Engineer: The target is a DUF4404 domain-containing protein from Thalassospira.

Target sequence: MSDLTNMIAAAIEAFNTIDAKYQMADINTQAKLSDTRNQAATALVKLRDKQLEQDTSINEADIAEMDQLTAQIKNGAALQKDFADFLGILAKYVAV

Starting minibinder: QKRRITFAALLDLLAEVPDEPLEDVPAIMEARGYDAAAMPADSLEIAGRYLDRVREVNRRRRAQ

Structure prediction before any mutation:
């Protein structure tokens, strides 16, 4: 399994965990964070696009950082920070 | 017994049915047991960008 495939799997888990919290948030929180959530979703799409056409070199440490983020999300971090941290990791690989 | 779809599962679904119009995707979701109404409003539009890329790649492969 390639590092790109592993990174996509890690990013999917992180995004799904954040998005589950987002979907359970109240309507005011969702409205406040909708642009940020959509940026994160777009970044995930761009990462999936690379799998369709390109070999992209992935640093294994970034995969580990994504896994650590998933654990932090489950420990009750604020949604805005969760999305920002997700975007910060993916910004190394996709235009954010 | 309808389930919430994750965004990643939505992307996978679109890759499985790349010829389906985006407006028909909610019905396909319901047929597969997902609650289409529970999906955040912008998810389908963003996932549609992925579908456009899948279609573009498929066109290139057919042209070769």

Analyst: All structures and binding effects here are model predictions, so experiments might show something different.

Engineer: Is T6->S + I46->Y + Y50->Q expected to increase the binder's affinity?

Analyst: No; a large decrease is expected. In the starting design, our template, loop residue T6 rests against target N16. On helix 3, I46 meets target N38, A41 and T42, while Y50 covers target V45, R48 and L52 and hydrogen-bonds to that arginine. The mutant has no reliable pose, and no single mutation can be blamed.

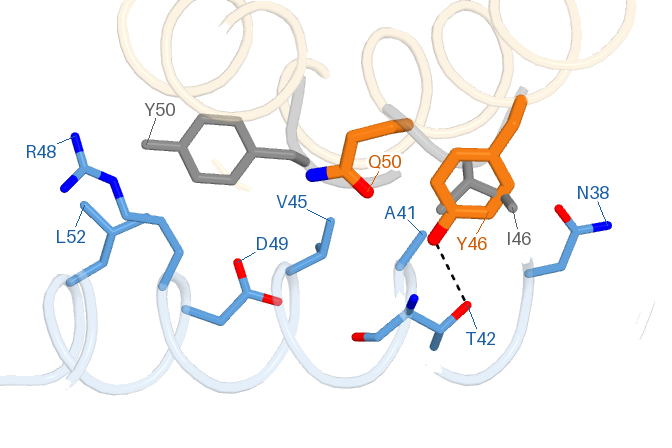
I46->Y and Y50->Q near target N38, A41, T42, V45, R48 and L52, with old side chains gray, new ones orange and target residues blue. These views use one predicted model apiece and draw its polar contacts as dashes; the description keeps to bonds found in a majority of the models.

Engineer: What is the expected binding outcome of I46->V?

Analyst: Probably diminished binding, with no dependable pose. Valine keeps the branched, nonpolar character but is one carbon smaller, so it may fall short of target N38, A41 and T42.

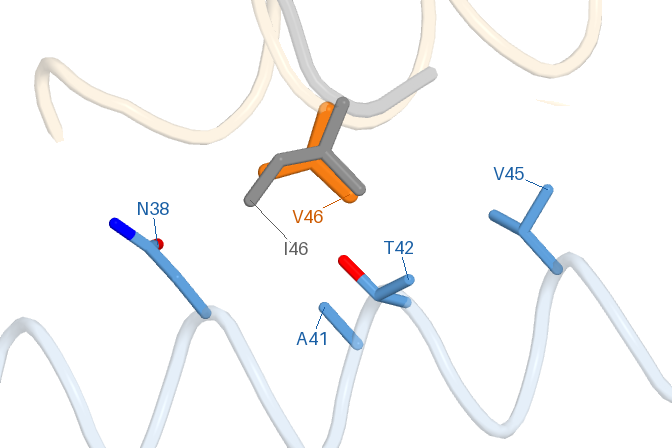
I46->V beside target N38, A41, T42 and V45.

Engineer: Rate A15->E: helps, hurts, or neutral?

Analyst: It is predicted to help greatly, and this design becomes the template. A15 on helix 1 has no stable contact, whereas glutamate forms a salt bridge with target R48, which already pairs with binder D12. A second carboxylate plausibly holds that arginine in place. Target R48 also gains a hydrogen bond to the binder's A8 backbone and loses the one to Y50, while binder F7 loses contact with target L44.

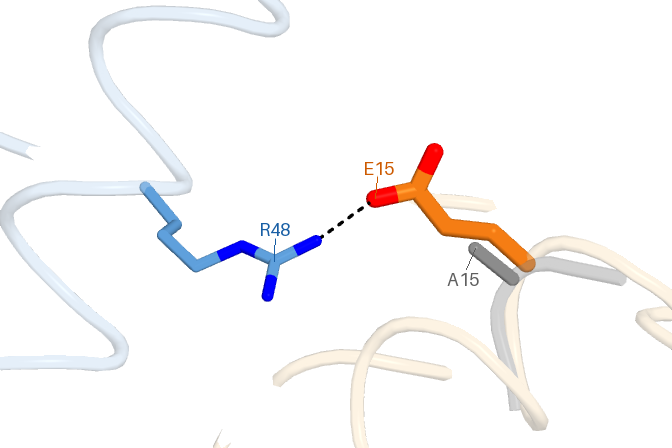
A15->E with target R48.

Engineer: Tell me what Y50->F does to affinity.

Analyst: It lowers predicted affinity sharply, leaving no trustworthy pose. Phenylalanine retains the ring that lies against target V45, R48 and L52, so the missing hydroxyl appears to matter. The contacts don't explain why, since Y50 makes no hydrogen bond to the target in this template.

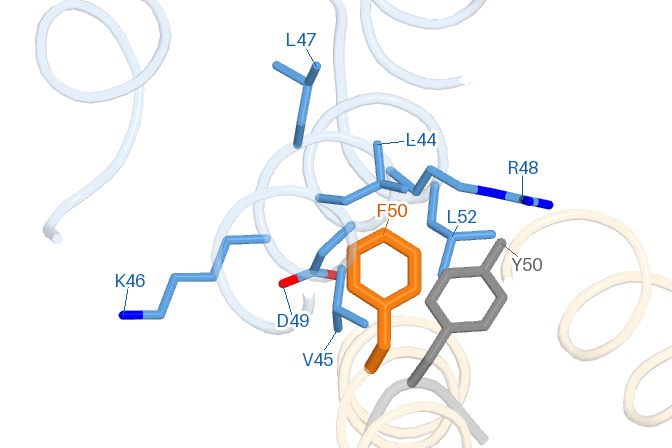
Y50->F laid onto the template's pose, near target V45, R48 and L52.

Engineer: Is L11->F + P40->Y + S43->I expected to increase affinity?

Analyst: No; a steep drop is expected, and the binder cannot be placed with confidence. L11 on helix 1 sits against target V45 and R48, loop residue P40 against target Q23 and R37, and S43 on helix 3 hydrogen-bonds to target R37. All three replacements add bulk, and isoleucine's side chain cannot make that bond. Crowding or the lost bond could be responsible.

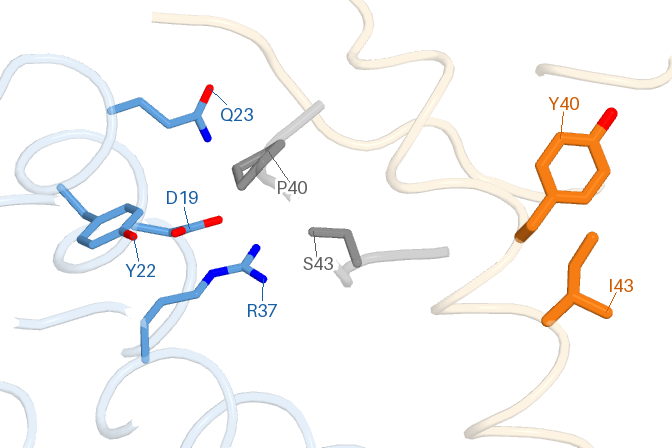
P40->Y and S43->I laid onto the template's pose, near target D19, Y22, Q23 and R37.

Engineer: What outcome is expected from R53->K?

Analyst: Probably improved binding, so K53 joins the template. On helix 3, arginine forms salt bridges with target D49 and E53. Lysine keeps only the E53 bridge, but lies along target D49, L52 and E53. Binder R61 also gains a hydrogen bond to the target's L52 backbone. The closer fit may outweigh both the lost bridge and a new approach of binder E56 to the similarly charged target E53.

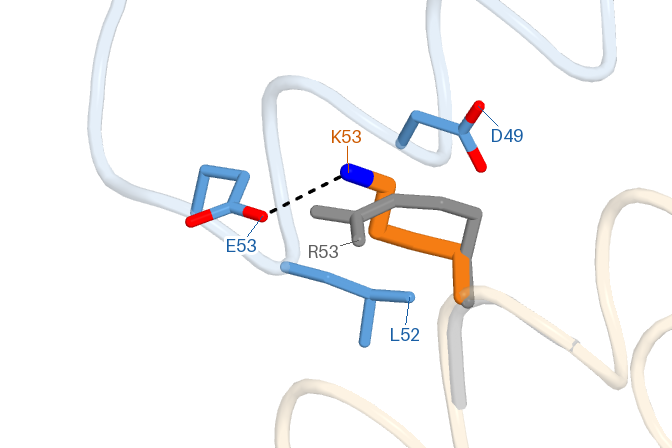
R53->K with target D49, L52 and E53.

Engineer: Rate Y50->F on this template: helps, hurts, or neutral?

Analyst: It hurts badly in the prediction, again without a credible pose. Tyrosine's advantage against target V45, R48 and L52 holds with either arginine or lysine at binder position 53.

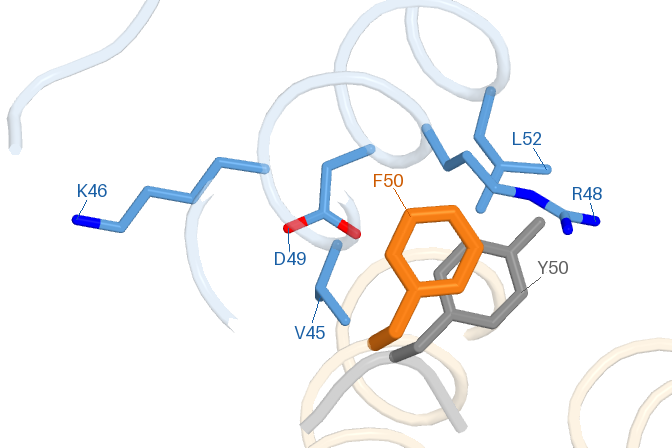
Y50->F laid onto the template's pose, beside target V45, R48, D49 and L52.

Engineer: Tell me what L11->F alone does to affinity.

Analyst: It greatly lowers modelled affinity. Leucine contacts target V45 and R48, but phenylalanine meets target L44 instead, and the pose shifts. Binder R4 loses its hydrogen bond to target Q23, while F7 and A8 come away from target V45 and I12, respectively. The ring seems too bulky for leucine's place.

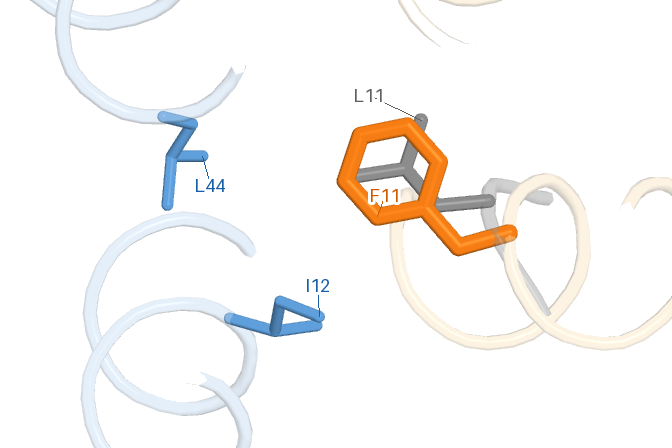
L11->F near target I12 and L44, with the old binder laid onto the new pose.

Engineer: Is L11->F + E15->D + R60->Y expected to increase affinity?

Analyst: No; a large decrease is expected, with no reliable pose. L11->F is already unfavorable alone. The shorter aspartate may also strain the bridge to target R48, and tyrosine removes the charge that pairs R60, on helix 3, with target E53. Their separate costs are unknown.

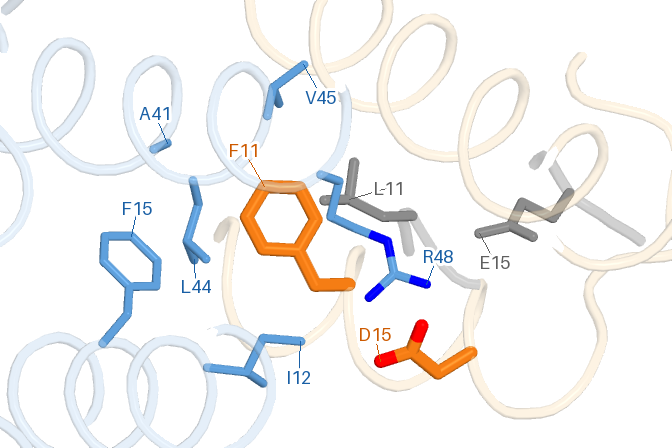
L11->F and E15->D near target I12, L44, V45 and R48.

Engineer: What is the expected outcome of A41->G?

Analyst: Probably unchanged binding, so the template stays. Binder A41 on helix 3 only grazes target R37 and N38, and glycine makes no lasting contact, while binder D42 settles against target N38. The methyl group appears to contribute little.

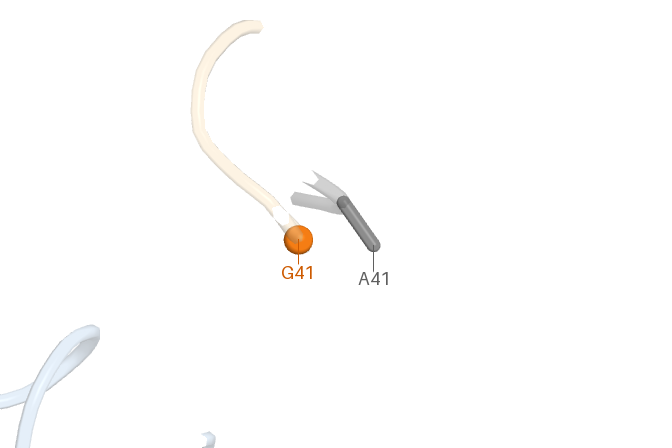
Binder A41->G, with no target residue close enough to draw.

Engineer: Does T6->L help, hurt, or make no difference?

Analyst: It is predicted to hurt severely, and no convincing pose emerges. Small, polar threonine lies against target N16, where a larger, oily leucine may fit poorly. A threonine just before a helix can also cap it, though that role is conjecture here.

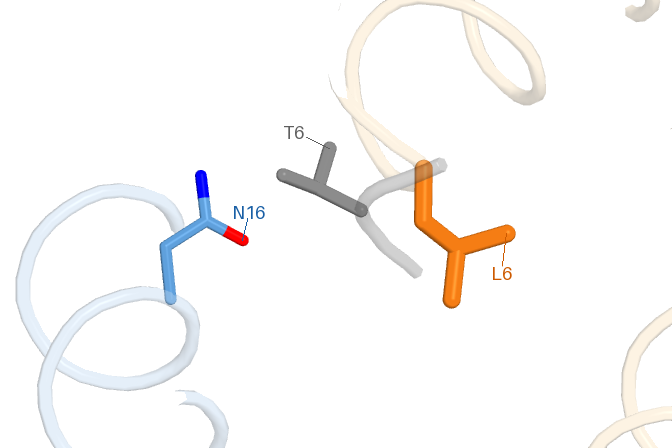
T6->L laid onto the template's pose, beside target N16.

Engineer: Tell me what L11->I + R49->T + R61->L does to affinity.

Analyst: It lowers computed affinity substantially. Isoleucine only brushes target V45 and R48, where leucine fits closely. On helix 3, position 49 trades a faint contact with target T42 for one with V45, and L61 loses the hydrogen bond to the target's L52 backbone. Binder I46 also leaves target T42. Looser packing and the lost bond may both contribute.

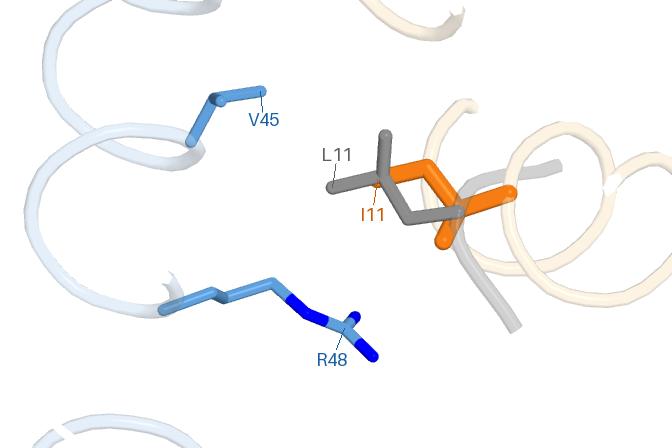
L11->I with target V45 and R48.

Engineer: Is A8->M expected to increase affinity?

Analyst: No; a large decrease is expected. Alanine on helix 1 touches target I12, and methionine additionally reaches target L44 and R48. Those extra contacts don't explain the loss, though the longer side chain might crowd the arginine that binder D12 and E15 hold.

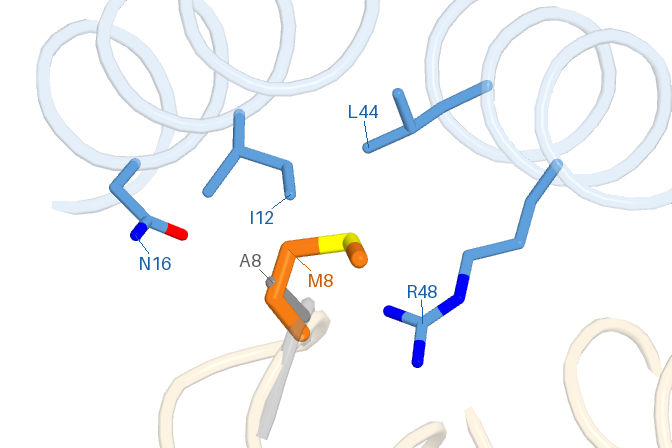
A8->M among target I12, N16, L44 and R48.

Engineer: What binding outcome is expected for I46->S?

Analyst: Probably much weaker binding, with no dependable pose. Small, polar serine presumably cannot cover target N38, A41 and T42 as isoleucine does. Together with valine's result, this suggests the site needs isoleucine's nonpolar volume.

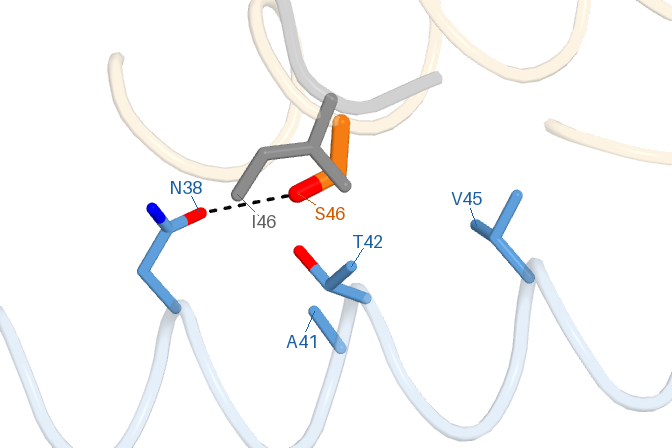
I46->S beside target N38, A41, T42 and V45.

Engineer: Rate P40->S + S43->D + D52->A: helps, hurts, or neutral?

Analyst: It helps, by prediction, and all three mutations enter the template. Position 43 exchanges its hydrogen bond to target R37 for a salt bridge. S40 gives up proline's contacts with target Q23 and R37, and binder position 52, on helix 3, has no stable contact before or after. Binder R4 and D42 gain packing against target Q23 and N38, respectively. The charge pair is a plausible cause, but no design isolates it.

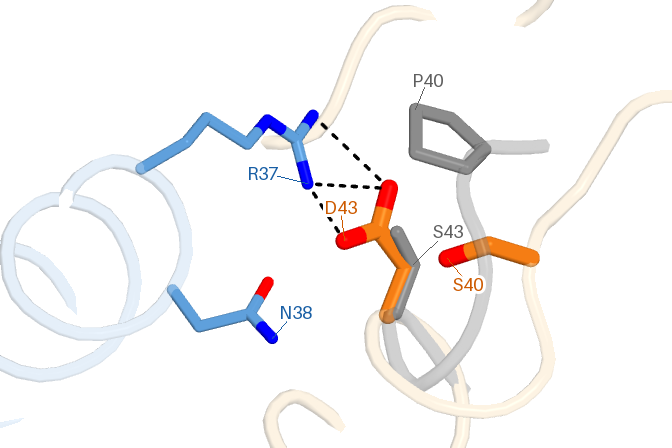
P40->S and S43->D near target R37 and N38, with the old binder laid onto the new pose.

Engineer: Tell me what E45->R does to affinity.

Analyst: It leaves predicted affinity about the same, so the template keeps E45. This helix 3 glutamate has no steady partner on the target, and arginine merely skims target N38. The position seems too peripheral for a charge reversal to matter.

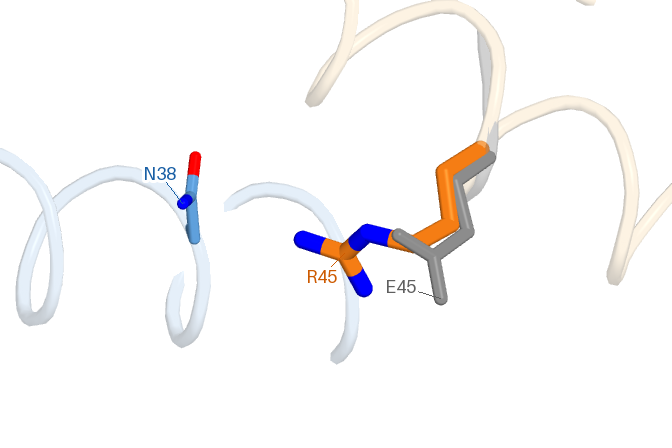
E45->R beside target N38.

Engineer: Which design is best overall?

Analyst: The one carrying A15->E + P40->S + S43->D + D52->A + R53->K. It is predicted to bind far better than the starting design, with a confidently modelled interface.

Final sequence: QKRRITFAALLDLLEEVPDEPLEDVPAIMEARGYDAAAMSADDLEIAGRYLAKVREVNRRRRAQ

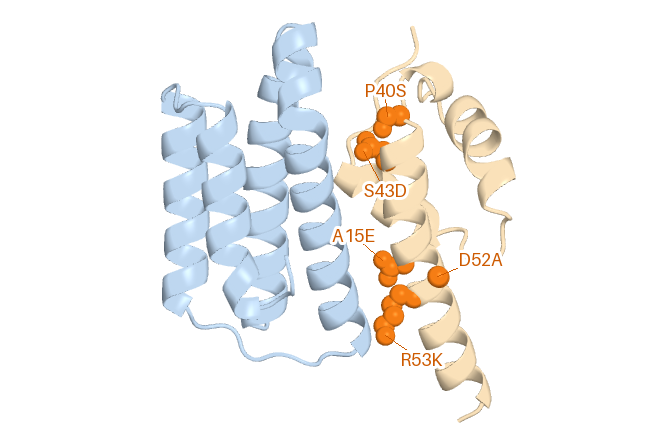
The final complex, with the target pale blue, the binder pale orange and side chains that differ from the start as orange spheres.

Engineer: What does this target want from a binder?

Analyst: The predictions favor a closely fitted, largely nonpolar core, with binder F7, L11, I46 and Y50 covering the surface around target A41, V45, R48 and L52. F7 is never varied, but the others look particular: leucine at 11, isoleucine at 46, and tyrosine with its hydroxyl at 50. Nearby, the small T6 and A8 suit target N16 and I12.

Around that core, they favor complementary charges: binder D12 and E15 for target R48, D43 for target R37, and K53 and R60 for target E53. Of these, only E15 and K53 are supported by single mutations. Binder R4, D42 and R61 add hydrogen bonds, while positions 41 and 45 tolerate the changes tried.

The predictions argue against adding bulk at binder positions 6, 8 or 11, shrinking I46, or removing Y50's hydroxyl. A side chain that touches more of the target does not necessarily fit it better.